The target was the metal binding Ada-like protein from Bacteroidota.

Target sequence: MIHHIKLGNTQEERRKVLRTMIRGGAVCLGGYKKAKIYGLLRCTSGMRMKAEHRVFFRDEEEAIKEGYRPCGHCLPEKYKLWKAGLAWAGNVQPHKN

Starting binder sequence: GEEARMEREARRFARLFRRNYRRIRRFARRQGNPEMIRMVEDFAEDVFEEEEEEEDVDFWGMYLFASHILLDYPELRRFFRQ

Computed backbone of the complex, before any changes:
Amino acid sequence: MIHHIKLGNTQEERRKVLRTMIRGGAVCLGGYKKAKIYGLLRCTSGMRMKAEHRVFFRDEEEAIKEGYRPCGHCLPEKYKLWKAGLAWAGNVQPHKN
Amino acid sequence: GEEARMEREARRFARLFRRNYRRIRRFARRQGNPEMIRMVEDFAEDVFEEEEEEEDVDFWGMYLFASHILLDYPELRRFFRQ
């Protein structure tokens, strides 16, 4: 999990580093730390939120491992599955090993 | 545009949440749902923490958070109609 604020001291530095990581495949998803919501990098709210609250993931497996749940706006089908799983298991984090 | 609308909605959600916080918290506690209580209290921390300066408000994150409260718990929508 990569924290946006740690990619550089200025917005321009962070933007450049992030762009490189996206091009190289090191970053494929974004996250909102306060609600632990992960979603597409192109999500409007994600593109505009403050760097202090933004994280990045290589893939969905990493996001789920960190306790993040899918965004209901940009990942509606995954959200529906997550919501249904919550109702069945009564848990927030399935055990994976 | 779409962004201006999202900002207005986030500000409206925050205002209504602050106004109705005690009612929302009480409702969540009466439902006995620990996930709902946690999400309501986490959002409260976000909303009341952001009152210091307008220029420091993360209304995009706040909109994302608020919209998911209502997606997860539609029964809370009654506190946000006004």
């Amino acid at each position: 999990m990569i924290h946006h604020i740690k990619l550089g001291n200025t917005q321009e530095e962070r933007r450049k580093v992030l762009r490189t990581m996206i091009r190289g495949g090191a970053v494929c998803l974004g996250g909102y730390k306060k609600a632990k919501i992960y979603g597409l990098l192109r999500c409007t709210s994600g593109m505009r939120m403050k760097a202090e609250h933004r994280v990045f993931f290589r893939d969905e497996e990493e996001a789920i491992k960190e306790g993040y749940r899918p965004c209901g706006h940009c990942l509606p089908e995954k959200y529906k599955l997550w919501k249904a799983g919550l109702a069945w298991a009564g848990n927030v984090q399935p055990h994976k090993n | 545009g779409e962004e201006a609308r999202m900002e207005r909605e986030a500000r409206r959600f925050a205002r209504l949440f602050r106004r109705n916080y005690r009612r929302i918290r009480r409702f969540a506690r009466r439902q006995g749902n620990p996930e709902m209580i946690r999400m309501v209290e986490d959002f409260a921390e976000d909303v009341f923490e952001e009152e210091e300066e307008e220029e420091d408000v993360d209304f995009w994150g706040m909109y994302l958070f608020a919209s998911h409260i209502l997606l997860d718990y539609p029964e809370l929508r009654r506190f946000f109609r006004q």

All structures and binding effects here were predicted by a model, and experiments might show something different.

Once the binder carried valine in place of Met62, alanine in place of His68 and isoleucine in place of Asp72, it was predicted to grip the target far more loosely than the starting design. No reliable pose emerged. His68 had rested against the target's Ile37, Cys71 and His73 and hydrogen-bonded to its Gly72 backbone, while Asp72 had formed a salt bridge with its Arg69. Neither nonpolar replacement could supply those polar bonds.

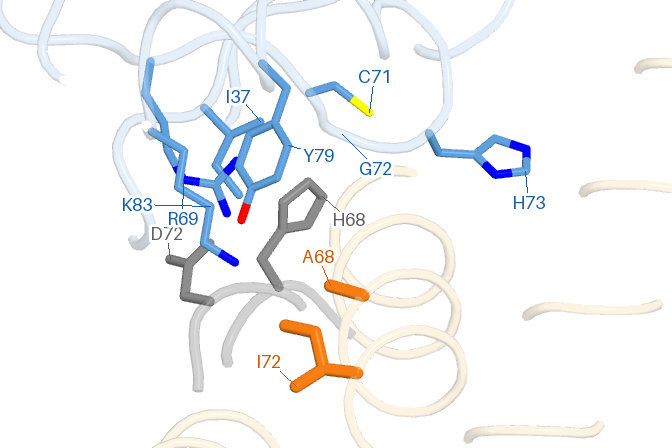
Alanine in place of His68 and isoleucine in place of Asp72 near the target's Ile37, Arg69 and His73, with old side chains gray, new ones orange and target residues blue. Dashes in these pictures mark polar contacts in a single prediction; the text counts only contacts that most of the models share.

In silico, aspartate in place of both Glu3 and Glu35, with glutamate in place of Asp58, lowered affinity. Asp3 retained a salt bridge with the target's Arg48. The longer Glu58 kept hydrogen bonds to the target's His53 and Lys50 backbone but no longer packed against His53, and the binder's Gly61 lost its backbone bond to the target's Tyr32, suggesting a poorer fit.

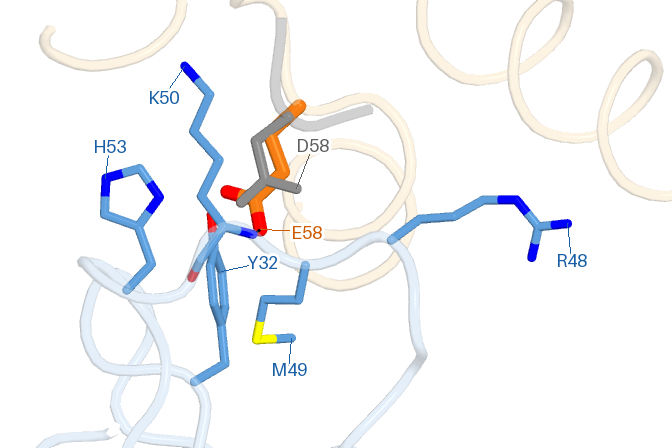
Glutamate in place of Asp58, with the target's Met49, Lys50 and His53.

Binding was modelled for glutamine in place of both Met39 and Asp58, with tyrosine in place of Gly61, which hurt it severely. The mutant could not be placed with confidence. Glutamine removed a negative charge beside the target's Lys50, and tyrosine may have crowded the binder's close backbone approach to the target's Tyr32.

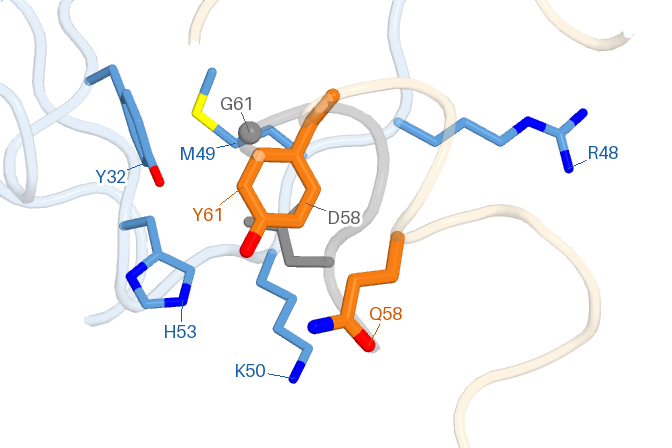
Glutamine in place of Asp58 and tyrosine in place of Gly61, near the target's Tyr32, Lys50 and His53.

Glutamine in place of Glu50 and valine in place of Phe65, when introduced into the working design, shifted predicted binding unfavorably. Neutral Gln50 gave up a salt bridge with the target's Lys34. Phe65 had covered the target's Tyr32, Lys34 and Ala35, whereas the smaller valine reached only Tyr32. Either loss could have contributed.

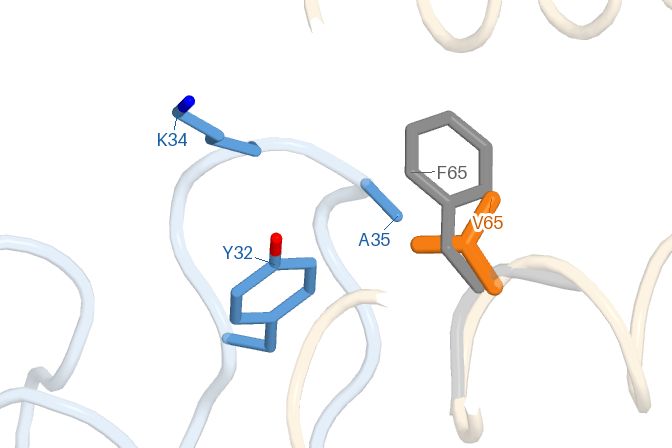
Valine in place of Phe65, with the target's Tyr32, Lys34 and Ala35.

For the mutant with aspartate in place of Glu35, histidine in place of Leu71 and glutamate in place of Asp72, the computed result was a large loss in binding. No dependable pose was found. Leu71 had lain against the target's Gly72, and Asp72 had bonded to its Arg69, Tyr79 and Lys83. A polar ring and a longer acid may have fitted this end of the binder's third helix poorly.

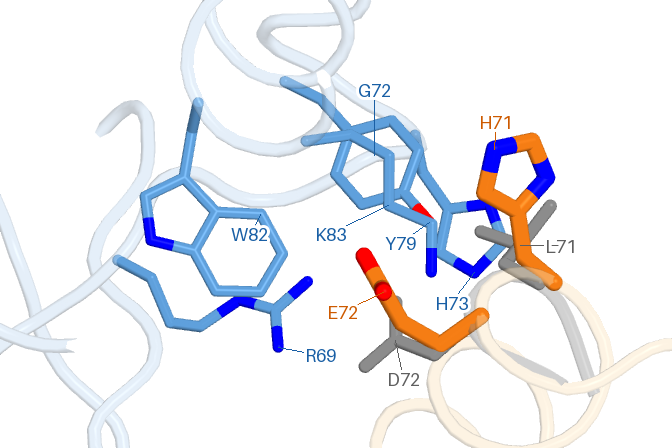
Histidine in place of Leu71 and glutamate in place of Asp72, laid onto the earlier pose near the target's Arg69, Gly72 and Tyr79.

With threonine in place of Val57 and leucine in place of Met62, the binder was expected to hold the target about as tightly as the working design, which was retained. Thr57 only brushed the target's Lys50, and leucine, like methionine, merely grazed its Tyr32. Both positions appeared peripheral.

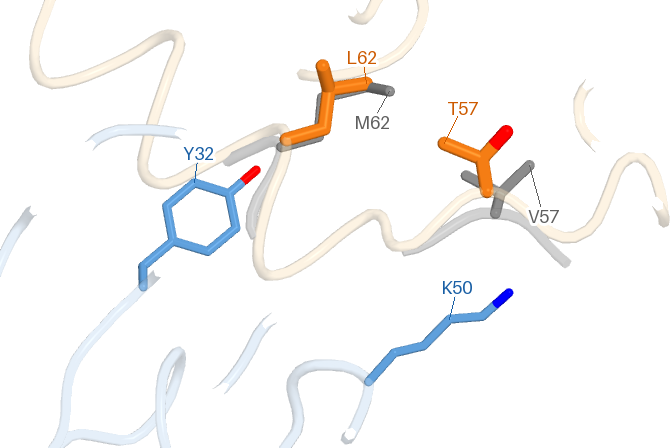
Threonine in place of Val57 and leucine in place of Met62, with the target's Tyr32 and Lys50.

In silico, aspartate in place of Glu3, lysine in place of Glu49 and threonine in place of Val57 left affinity essentially unaltered, and were not kept. The shorter Asp3 lost the salt bridge with the target's Arg48, suggesting that this bridge was dispensable. Position 49 made no steady contact with either charge.

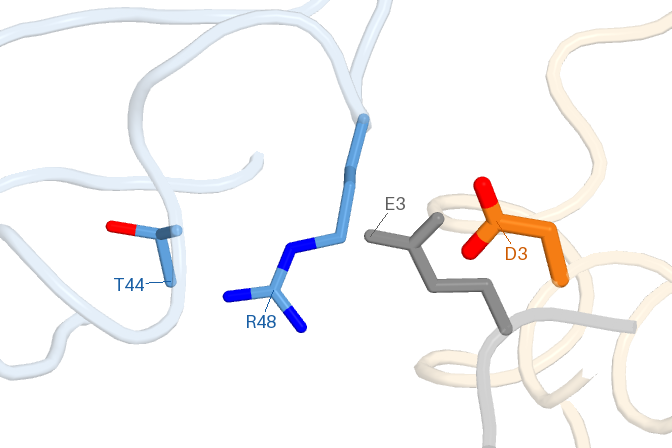
Aspartate in place of Glu3, near the target's Thr44 and Arg48.

Binding was computed for leucine in place of Asp42, arginine in place of Glu49 and glycine in place of Trp60, which helped it. This mutant became the working design. Trp60 had packed against the target's Ser45, Arg48 and Met49, which glycine hardly reached, but the binder's Glu3 and Met6 now packed against Arg48 and Ser45, respectively. Removing the bulky ring may have let the first helix settle closer. Leu42 only skimmed the target's Lys34, and Arg49 brought a like charge near it, so neither offered an obvious explanation.

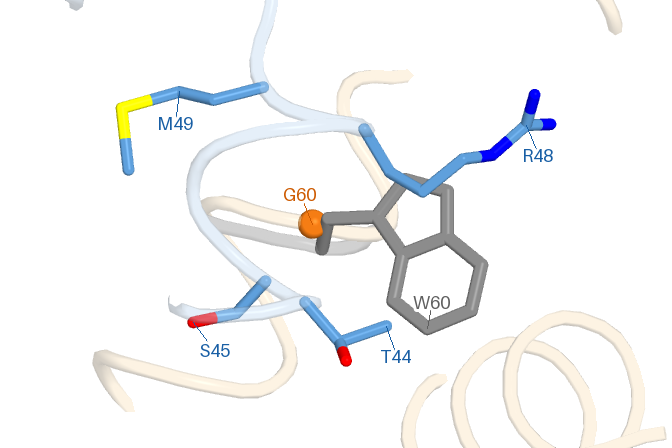
Glycine in place of Trp60, with the target's Ser45, Arg48 and Met49.

Serine in place of Asn33, methionine in place of Arg49 and leucine in place of His68, added to the new working design, shifted predicted binding sharply for the worse. The pose became too uncertain to interpret. Of the replaced residues, only His68 had packed against the target, and leucine could not reproduce its hydrogen bond to the target's Gly72.

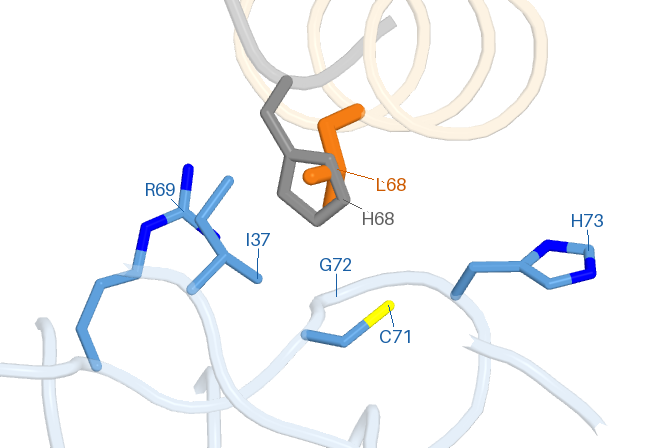
Leucine in place of His68, near the target's Ile37, Gly72 and His73.

Modelled binding of the mutant with alanine in place of Leu64, tyrosine in place of His68 and aspartate in place of Glu75 fell far below that of the working design. Alanine lost leucine's nonpolar contacts with the target's Tyr32 and Ile37. Tyr68 touched both but made no hydrogen bond to the target's Gly72, and the binder changed position. Broader contact by the ring apparently did not compensate.

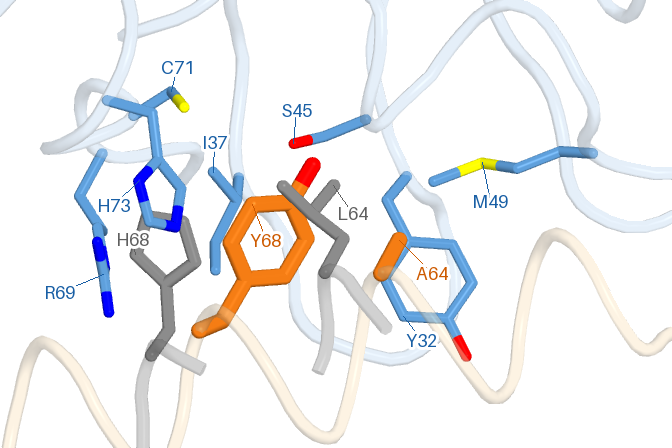
Alanine in place of Leu64 and tyrosine in place of His68, with the target's Tyr32, Ile37 and His73.

Once methionine stood in place of His68 and glutamine in place of Tyr73, the predicted grip was much looser. Met68 packed widely, from the target's Ile37 to its Tyr79, yet lacked the hydrogen bond to its Gly72. The binder's Leu71 also lost its backbone bond to Tyr79. Since position 73 made no steady contact, the result suggested that position 68 needed more than packing.

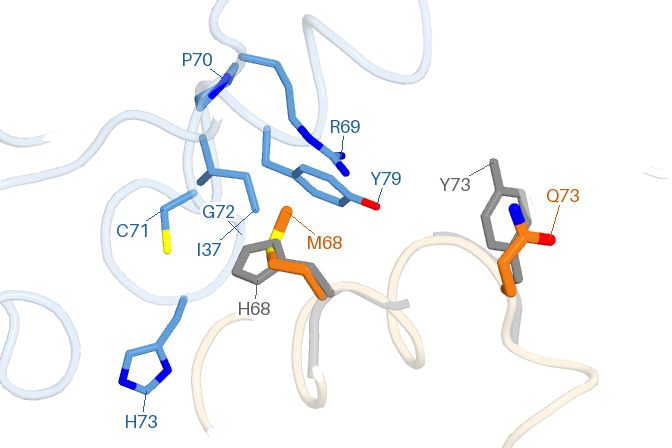
Methionine in place of His68 and glutamine in place of Tyr73, with the target's Ile37, Gly72 and Tyr79.

In silico, methionine in place of Glu35 and leucine in place of Asp58 greatly lowered affinity. Position 35 stayed clear of the target. Leu58 surrendered all of aspartate's packing and hydrogen bonding around the target's Met49, Lys50 and His53, probably because a hydrocarbon side chain offered this polar site no acceptor.

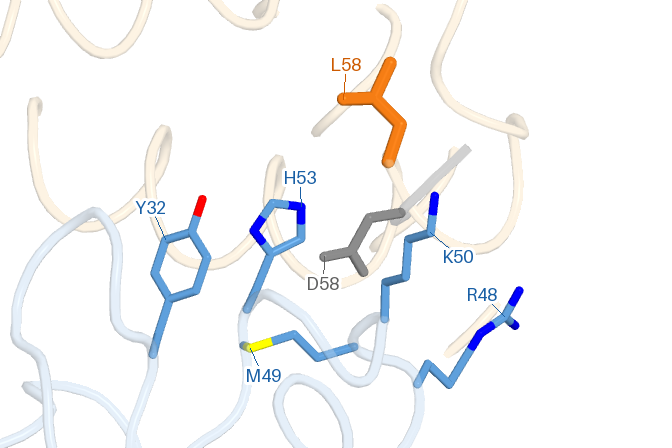
Leucine in place of Asp58, near the target's Met49, Lys50 and His53.

Binding was predicted for arginine in place of Met62 and alanine in place of Asp72, which hurt it badly. Arg62 remained marginal. Ala72 bonded to the target's Tyr79 through its backbone but lost the salt bridge with its Arg69, and the binder's Ser67 and His68 disengaged from the target's His73. The binder's Glu35 paired with Arg69 instead, apparently an inadequate substitute.

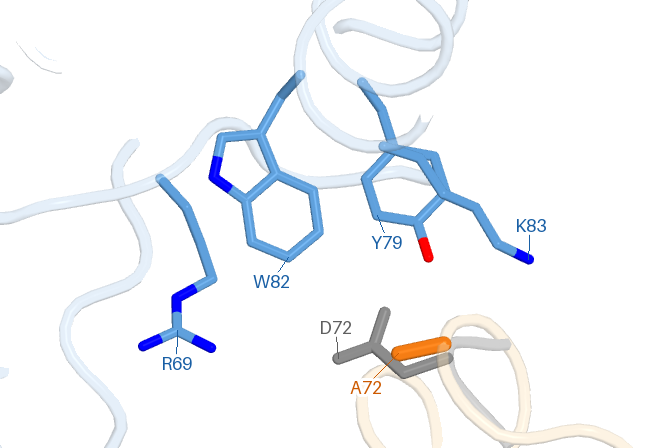
Alanine in place of Asp72, with the target's Arg69, Tyr79 and Lys83.

Lysine in place of Asp58, methionine in place of Leu64 and tyrosine in place of Ser67, when set into the working design, moved computed binding steeply downward. Lys58, reversing the charge, abandoned the target's Lys50 and His53, and Met64 no longer packed against its Tyr32 and Ile37. Tyr67 traded a hydrogen bond with the target's His73 for packing. The pose shifted, and no single cause could be separated.

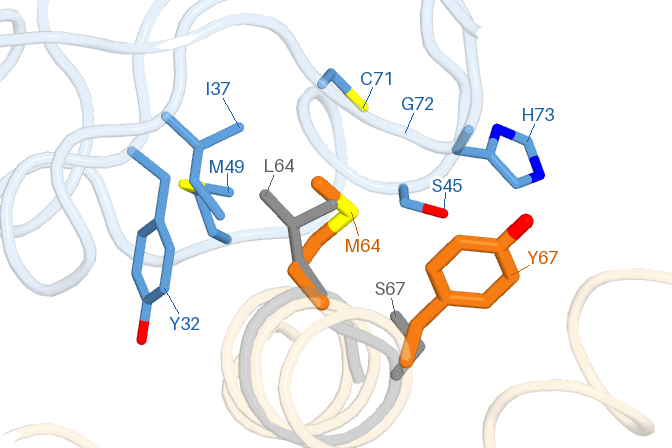
Methionine in place of Leu64 and tyrosine in place of Ser67, with the target's Tyr32, Ile37 and His73.

For the mutant with leucine in place of Phe65 and asparagine in place of His68, the predicted result was a gain in binding, and both edits were carried forward. Asn68 gave up packing against the target's His73 but preserved the hydrogen bond to its Gly72 and added one to its Arg69. A compact amide, able to donate and accept at once, plausibly suited these two partners. Leu65 stayed on the target's Tyr32 and released its Ala35, which the binder's Leu42 now covered.

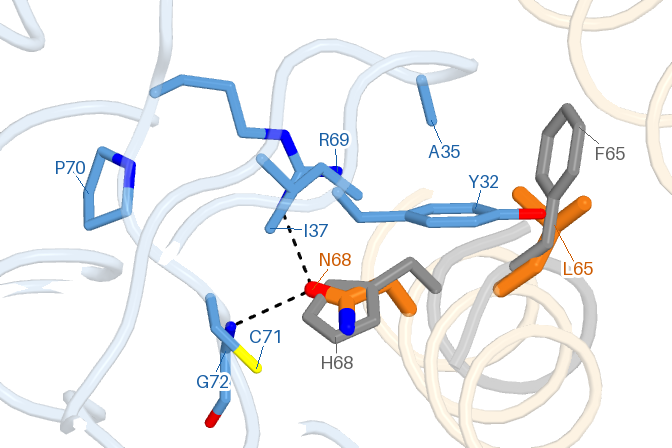
Leucine in place of Phe65 and asparagine in place of His68, with the target's Tyr32, Arg69 and Gly72.

With isoleucine in place of Glu7 and asparagine in place of Asp56, the modelled grip roughly matched that of the working design, and neither edit was adopted. The binder's Glu3 took over Glu7's salt bridge with the target's Arg48, while Asn56 took over the backbone bond from the binder's Glu55 to the target's Lys50. These exchanges may explain the parity.

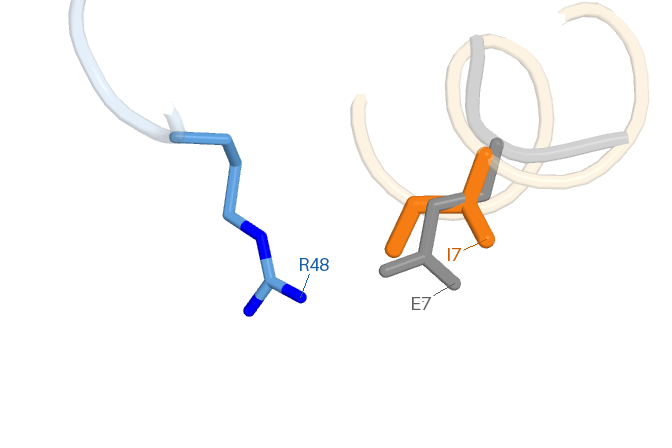
Isoleucine in place of Glu7, beside the target's Arg48.

In silico, glutamine in place of Tyr63, serine in place of Leu64 and glutamine in place of Asn68 cut affinity sharply. Gln68 kept both of asparagine's hydrogen bonds, and Gln63 packed against the target's Ser45. Small, polar Ser64, however, lost the packing on the target's Tyr32 and Ile37, and the pose moved. That loss was a likely contributor, though the longer amide could also have mattered.

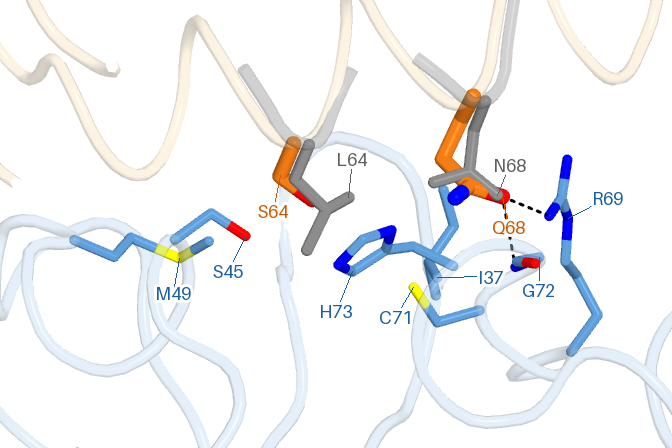
Serine in place of Leu64 and glutamine in place of Asn68, with the target's Ile37, Arg69 and Gly72.

Binding was modelled for leucine in place of Glu2 and arginine in place of Pro74, which neither helped nor hurt appreciably, so the working design stood. Position 2 just grazed the target's Thr44 either way, and Arg74 lost only a faint contact with its Lys83.

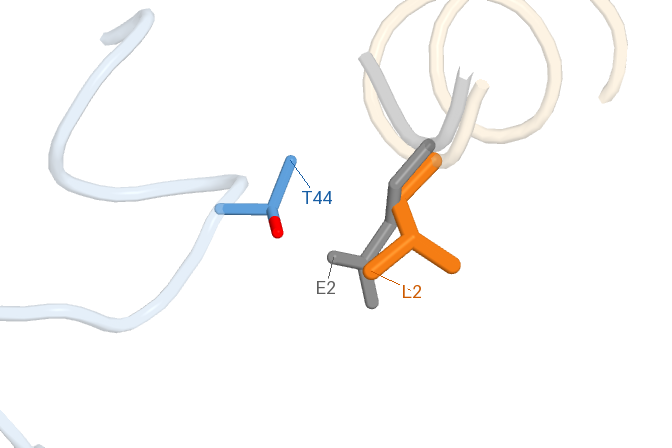
Leucine in place of Glu2, beside the target's Thr44.

The best design overall therefore carried leucine in place of Asp42, arginine in place of Glu49, glycine in place of Trp60, leucine in place of Phe65 and asparagine in place of His68. It was predicted to bind far better than the starting design, with a confidently modelled interface.

Final binder sequence: GEEARMEREARRFARLFRRNYRRIRRFARRQGNPEMIRMVELFAEDVFREEEEEEDVDFGGMYLLASNILLDYPELRRFFRQ

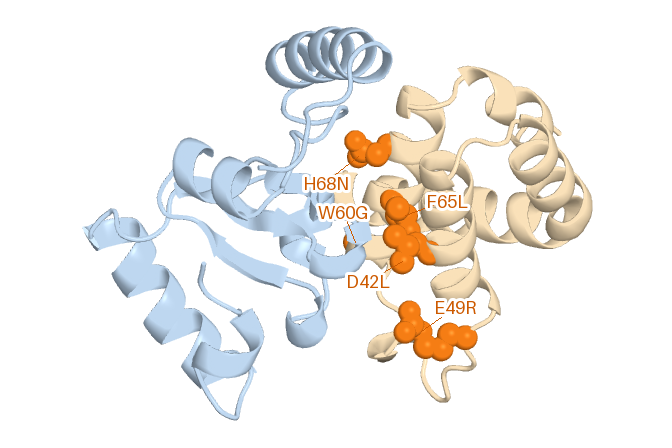
The final complex, with the target pale blue, the binder pale orange and side chains that differ from the start as orange spheres.

The predictions favored an interface carried by the binder's third helix and the loop before it, although edits always came in groups and individual roles remained inferences. They favored short acids at two sites: Asp58 for the target's Lys50 and His53, and Asp72 for its Arg69 and Tyr79. Between them, they favored leucine at 64 against the target's Tyr32 and Ile37, leucine at 65 against Tyr32, a compact amide at 68 bonding to the target's Arg69 and Gly72, and leucine at 71 against its Gly72 and Tyr79. Glycine at 60 and 61 left room for a close approach, while binder positions 2, 3, 7, 56, 57 and 74 tolerated the changes tried. The predictions argued against lengthening or removing either short acid, shrinking Leu64, or trading the hydrogen bonds at position 68 for packing alone.